# Shaping a helical minibinder against a DUF2513 protein

A phenylalanine, the only aromatic side chain in the site considered here, sits in a helix of a DUF2513 domain-containing protein from Paenibacillus. Nearby lie loops and strands that mix valines with polar and charged residues. What suits such a surface?

The target's sequence: MKRDMEVIIETLKFIEENNENNPKLVIKLDNQEFGLVQYNVGLMFEHGLIHATPVKVSGSRVVEYLVKGLTWEGHEFLDSVRNDNVLEKAKSLAKEKGSKLFDLPFEIIKGLAVKAAQSYFLG

The 90-residue starting binder: HPLSPAAALALKAEIARRAFSIFRFLRDRYRFYRQLYRQEERELRRAEGAGRRERRRLREELEELRRIIRRIERDAALFIAFAIILLLAV

Structure prediction before any mutation:
Amino acid sequence: MKRDMEVIIETLKFIEENNENNPKLVIKLDNQEFGLVQYNVGLMFEHGLIHATPVKVSGSRVVEYLVKGLTWEGHEFLDSVRNDNVLEKAKSLAKEKGSKLFDLPFEIIKGLAVKAAQSYFLG
Amino acid sequence: HPLSPAAALALKAEIARRAFSIFRFLRDRYRFYRQLYRQEERELRRAEGAGRRERRRLREELEELRRIIRRIERDAALFIAFAIILLLAV
């Protein structure tokens, strides 16, 4: 399974919309395989985008997460990519360098999103 | 005041669409845990020559998976009953 930034962003939105009434949220995304979703939720947990409790089997194997909410960093990232115009500008910036935005290292994705937001809002 | 026939049909359709989405989620989650259960069961059978501590750990993990699977089965049964009641009410 691979990191999938579309799954990650969709998951951040889902958590933001559903966290206040369910402090032990198992992530549900329409049209996404359960195992793929939990793999990406695991990456989000490891990177510090979400607060969650891992559910373990087979000693150390984590199979799903009970999500409590977004971290500060999770909110900041979601806010940086939430605007479709900003996101499209960030994708265009990556394309100018011959790259797909979501194939880049996460820190570069964040940097391009910030740069795109500055161009869009500031001028 | 009762809904118009067109509005009632639209509401039934929306309820059905949402119910199918939730059912697919429960089915996919159930299949995922059943697959893990089968993997762990095979590991336990392969470990018949292993020490008592490792076999005990594998049995405990199978019990955890069984509890999760039973919970998903219960949630699916309750969800299906609720969905039927809701569709009949419309």

All structures and changes in binding here come from computation, with nothing measured. Mutations are always in the binder, and each mutant is compared with the baseline, the best design so far. The starting design has no reliably modelled position on the target.

## The binder's two helices

What does reversing a charge in the first helix do, with E40→R? The predicted stability of the complex stays about the same. The binder finds no definite placement with either glutamate or arginine, so the baseline stands.

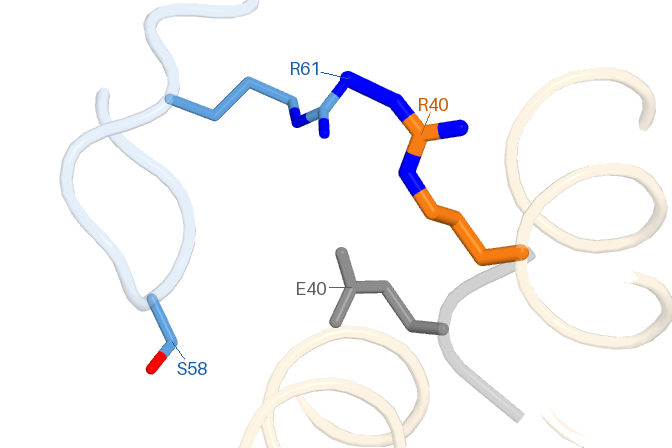
E40→R near target S58 and R61, with the old side chain gray, the new one orange and target residues blue. These views use one predicted model apiece and draw its polar contacts as dashes; the text counts only contacts that most of the models share.

What about E61→I, in the second helix? This too is predicted to make little difference. A hydrophobic side chain replaces an acid, but the docking remains uncertain.

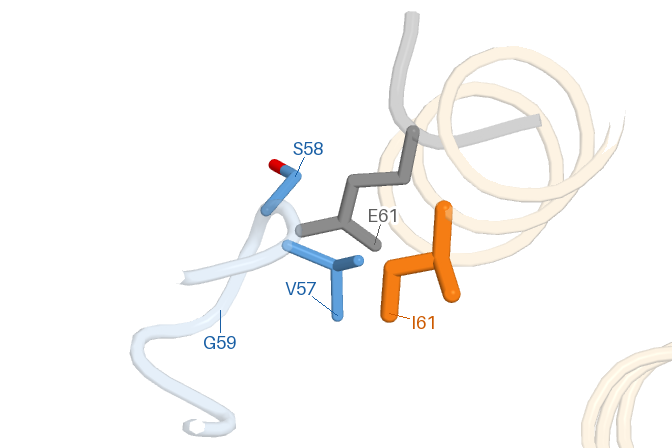
E61→I with target V57, S58 and G59.

How does the first helix take R29→N/E40→K? The pair is predicted to destabilize the complex. One positive charge goes and another replaces an acid, and with no trustworthy structure we cannot say which matters.

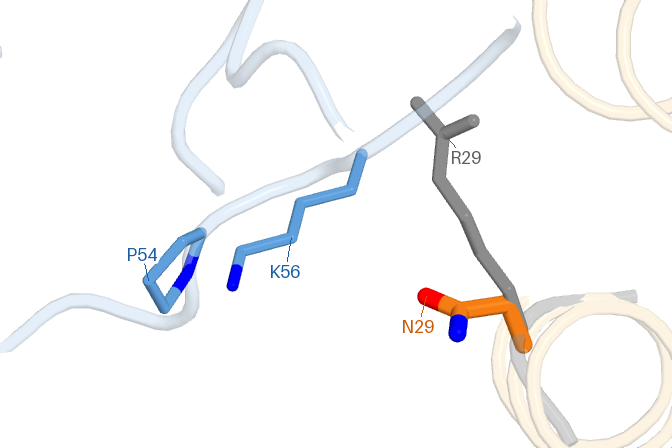
R29→N with target P54 and K56, the old binder laid onto the new pose.

Can leucine stand in for phenylalanine, as in F32→L? The mutation is predicted to destabilize the complex. Both residues are hydrophobic, so the ring's size or flat face may count, although no dependable contacts show this.

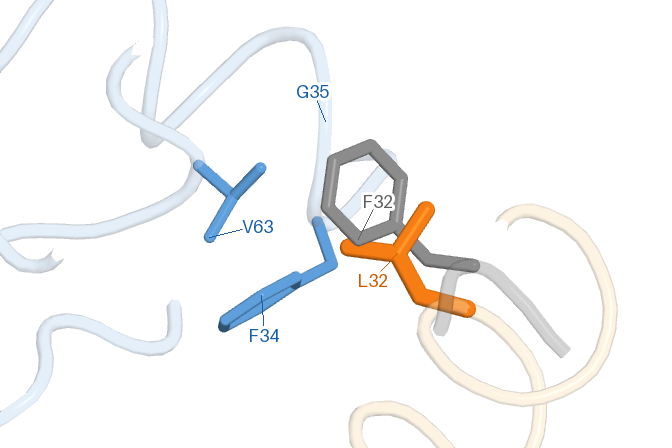
F32→L with target F34, G35 and V63.

Does L65→M, in the second helix, change anything? Predicted stability hardly moves. Methionine is a more flexible hydrophobe of similar size, and the binder's position remains unresolved.

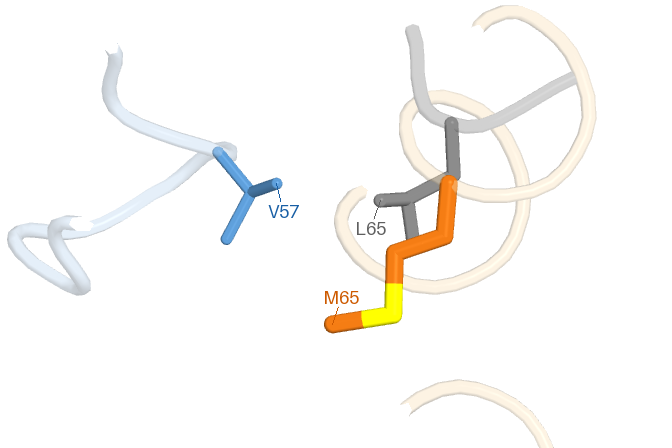
L65→M with target V57.

And if both positions change, in F32→L/L65→I? The prediction is a destabilized complex, still without a clear docking. Since F32→L does this alone, we need not blame the isoleucine.

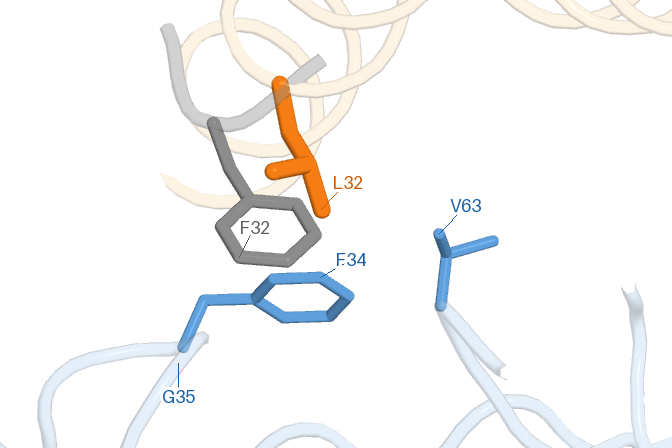
F32→L from the double mutant, with target F34, G35 and V63.

What follows from R29→P/E40→N? Predicted stability is roughly unchanged. Proline usually disrupts a helix, but a baseline with no settled interface may have little to lose.

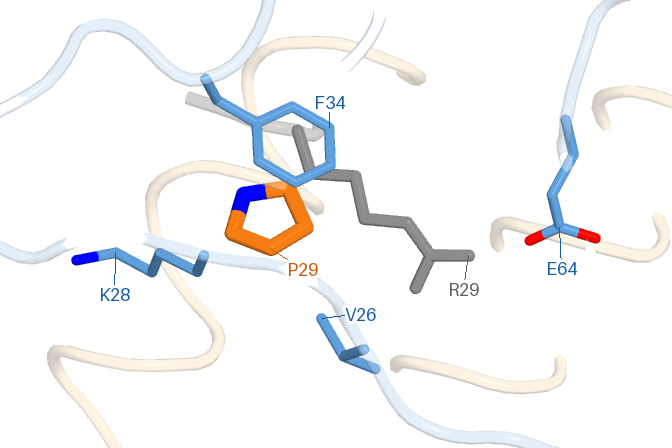
R29→P with target V26, K28, F34 and E64.

What if E64→Q swaps an acid in the second helix for its amide? No real shift is predicted. The shape stays, the charge goes, and the placement is as uncertain as before.

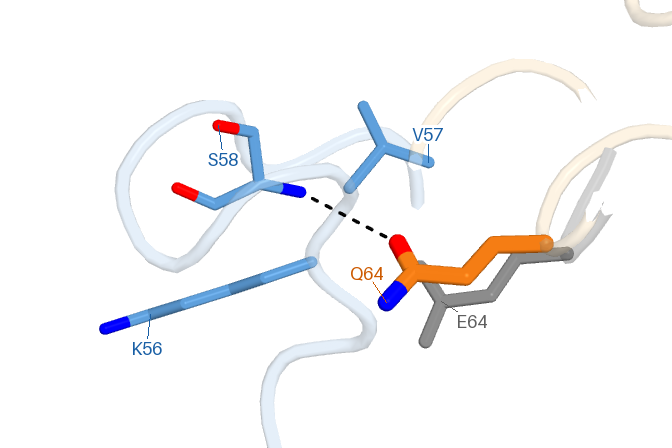
E64→Q with target K56, V57 and S58.

How does position 40 respond to E40→V? This mutation is predicted to stabilize the complex greatly, and it joins the baseline. The binder now docks convincingly, with V40 just brushing target R61. So light a contact cannot explain so large a gain. Arginine also removes the acid without helping, so perhaps valine's small, nonpolar shape is what fits.

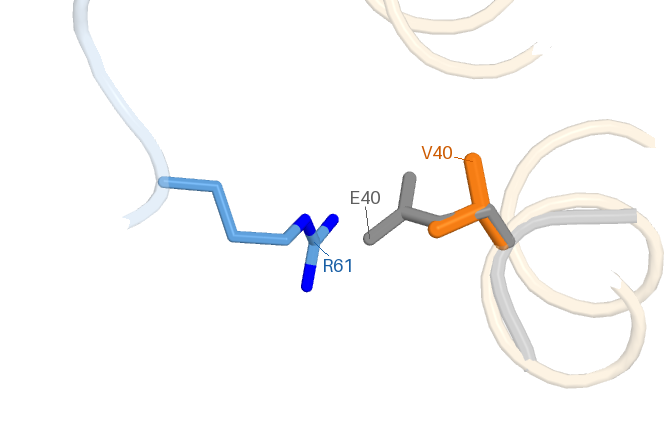
E40→V with target R61, the old binder laid onto the new pose.

## Beside the target's S60 and R61

What does R57→N/L58→V do in the second helix? It is predicted to destabilize the complex. The light touch at position 57 moves from target S60 to S58, and the shorter V58 no longer reaches target R61. Binder E61 gains packing against S58 but loses its hydrogen bond to S60 and its packing against R61. That indirect disturbance may be the cost, though neither mutation is isolated.

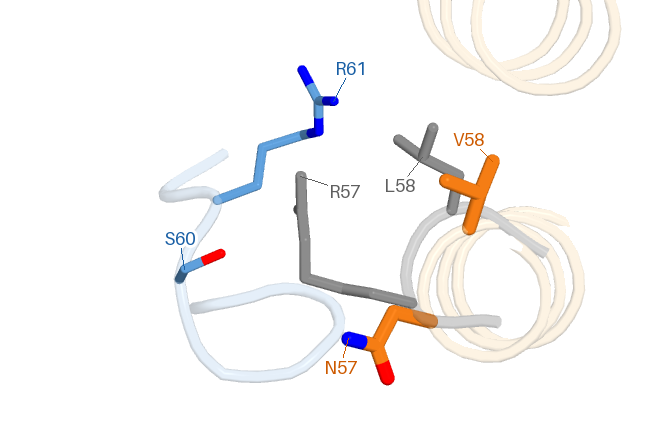
R57→N/L58→V with target S60 and R61.

Does I22→A/Q39→M, in the first helix, matter? The complex is predicted to be about as stable as before. Position 22 still grazes target K28 and position 39 still grazes target R61, and such marginal contacts seem to tolerate these swaps.

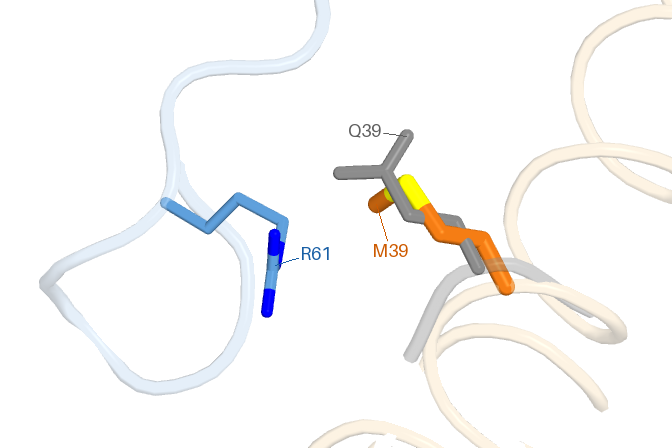
Q39→M with target R61.

What about Q35→N/Q39→E? Together they are predicted to destabilize the complex. An acid near target R61 might promise a salt bridge, yet E39 loses even the glutamine's faint contact. Position 35 makes no lasting contact either way, so asparagine's poorer fit to helices is another possible cause.

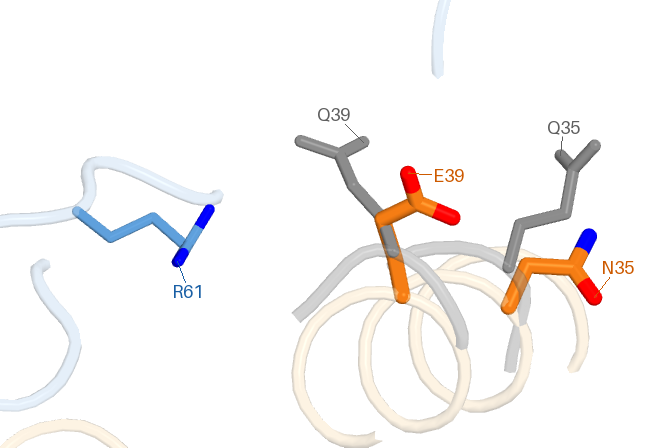
Q35→N/Q39→E with target R61.

## Along the first helix and across to the second

What comes of the charge reversal R24→E? Destabilization is predicted. R24 lightly touches target D30, whereas E24 does not, plausibly because the two acids repel. New packing elsewhere, of binder Y33 against target E64 and binder V40 against target R61, does not make up the difference.

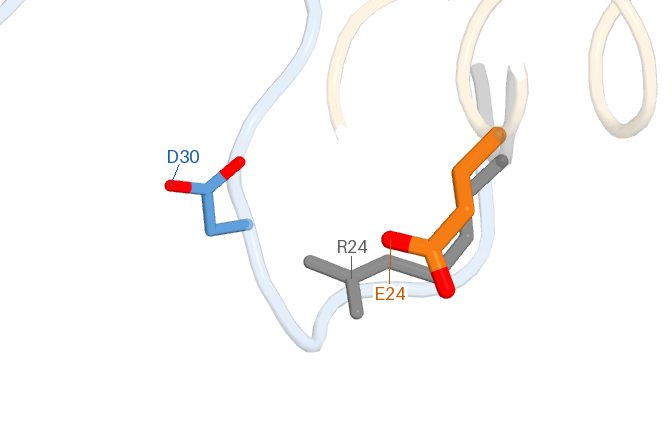
R24→E with target D30.

How does the second helix take R57→Q/E64→K? The predicted effect is about neutral. K64 still lies against target V57 but gives up the hydrogen bond to the backbone of target S58. Binder E61 trades its hydrogen bond with S60 for bonding and packing with S58, while binder L36 loses its packing against target R61. Gains and losses appear to cancel.

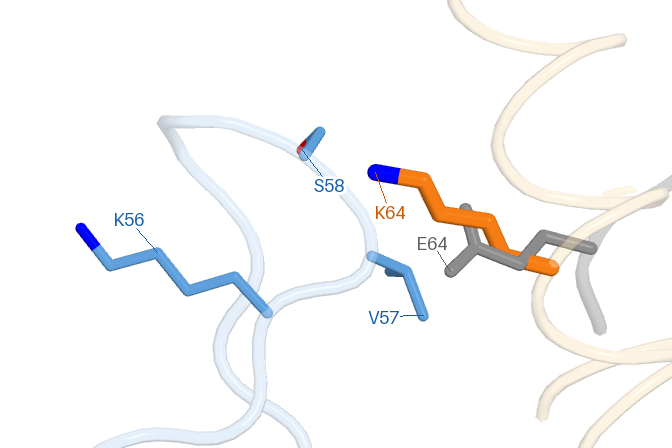
E64→K with target K56, V57 and S58.

Does F23→R/R46→A register? Predicted stability stays much the same. Neither position keeps a contact with the target, before or after, which fits their tolerance of very different side chains.

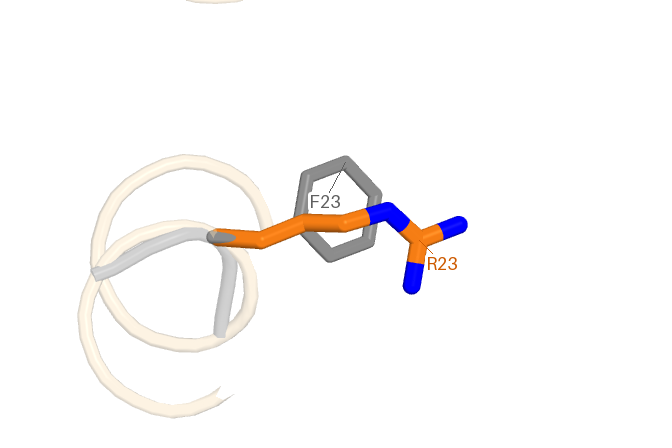
F23→R, with no target residue close enough to draw.

What happens with I22→T/F23→Q? The pair is predicted to stabilize the complex and is carried forward. Where isoleucine only skims target K28, threonine hydrogen-bonds to it, a natural role for a hydroxyl beside lysine. Q23 stays clear of the target, but as the mutations come together, the new bond is only a possible explanation.

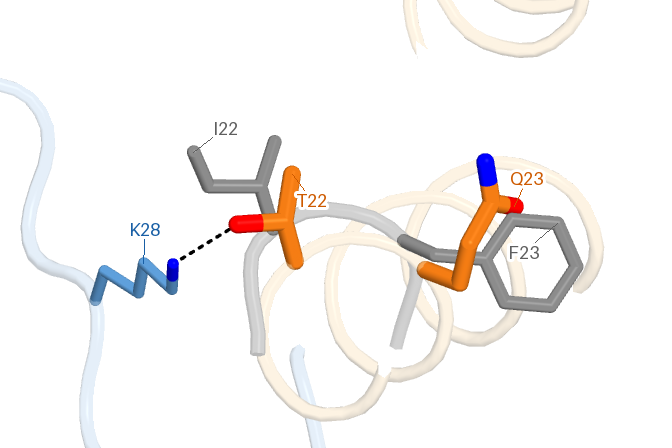
I22→T/F23→Q with target K28.

What of E43→P/E64→R, one in each helix? They are predicted to destabilize the complex severely. In the baseline, E43 forms a salt bridge with target R61, and E64 rests on target V57 and hydrogen-bonds to the S58 backbone. The mutant has no reliable docking at all. Since lysine at 64 is tolerated alongside R57→Q, suspicion leans toward the proline, which removes the bridge and may distort the helix.

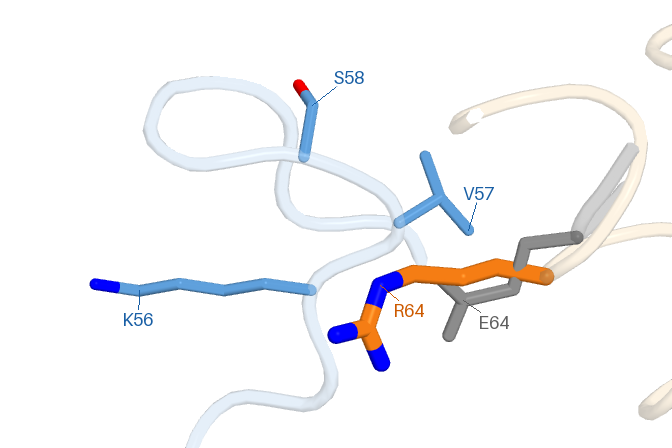
E64→R with target K56, V57 and S58.

And F25→Q/E61→N? A large destabilization of the complex is predicted, and the binder's placement becomes uncertain. F25 ordinarily packs against target K28 and F34. Binder E61 packs against target V57 and R61, hydrogen-bonds to S58 and S60, and forms a salt bridge with R61. Glutamine lacks the ring and asparagine lacks the charge and reach, so either loss could be responsible.

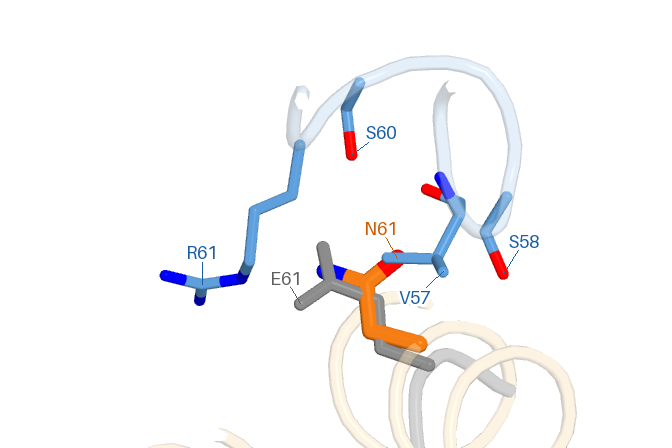
E61→N with target V57, S58, S60 and R61, the mutant laid onto the earlier design's pose.

What does D28→S/Y30→R do in the first helix? It is predicted to stabilize the complex, and both mutations are kept. D28 only brushes target Q32, E33 and F34, whereas S28 hydrogen-bonds to E33 and to the backbone of F34. A small, neutral donor probably suits that acidic neighbor better, though R30, which makes no steady contact, may also contribute. Elsewhere, binder R57 is no longer close to the like charge of target R61, and the T22 bond to target K28 disappears, so that bond seems dispensable.

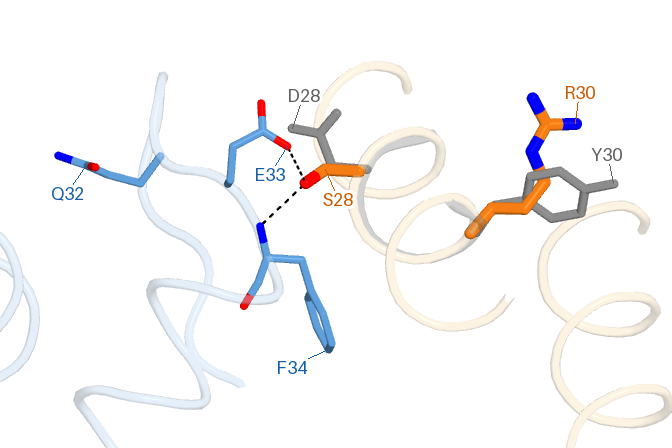
D28→S/Y30→R with target Q32, E33 and F34.

## The whole interface

The best design carries I22→T/F23→Q/D28→S/Y30→R/E40→V. It is predicted to form a far more stable complex than the starting design, with a confidently modelled interface.

Its sequence: HPLSPAAALALKAEIARRAFSTQRFLRSRRRFYRQLYRQVERELRRAEGAGRRERRRLREELEELRRIIRRIERDAALFIAFAIILLLAV

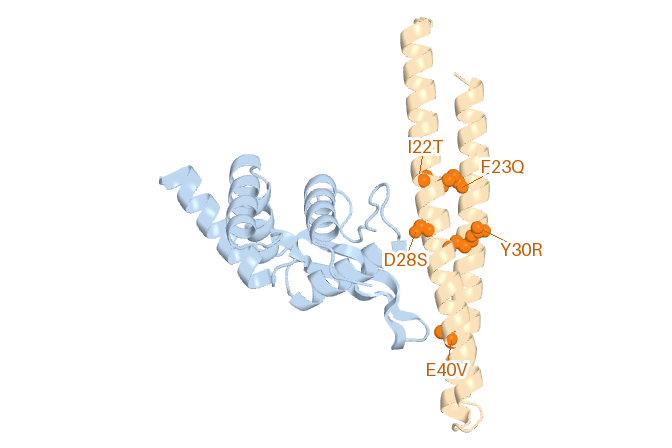
The final complex, with the target pale blue, the binder pale orange and side chains that differ from the start as orange spheres.

So what does this target want? The predictions favor a hydrophobic center in the first helix: binder F25 and F32 against target F34, with F32, Y33 and L36 covering target V63. In the second helix, binder E61, E64 and L65 gather around target V57.

Around that center, the models favor complementary polar groups. Binder E43 and E61 pair with target R61, binder R29 with target E64, and binder R31 with target E33. Binder S21 hydrogen-bonds to target D30, and S28 to E33 and the F34 backbone. Several of these roles rest on the final model rather than on individual mutations.

At position 40, valine gives the clearest predicted gain from a single mutation. The predictions argue against leucine in place of F32 and against an acid at position 24, near target D30. On the evidence of paired mutations, they also favor avoiding proline at 43 and keeping both the ring at 25 and the glutamate at 61.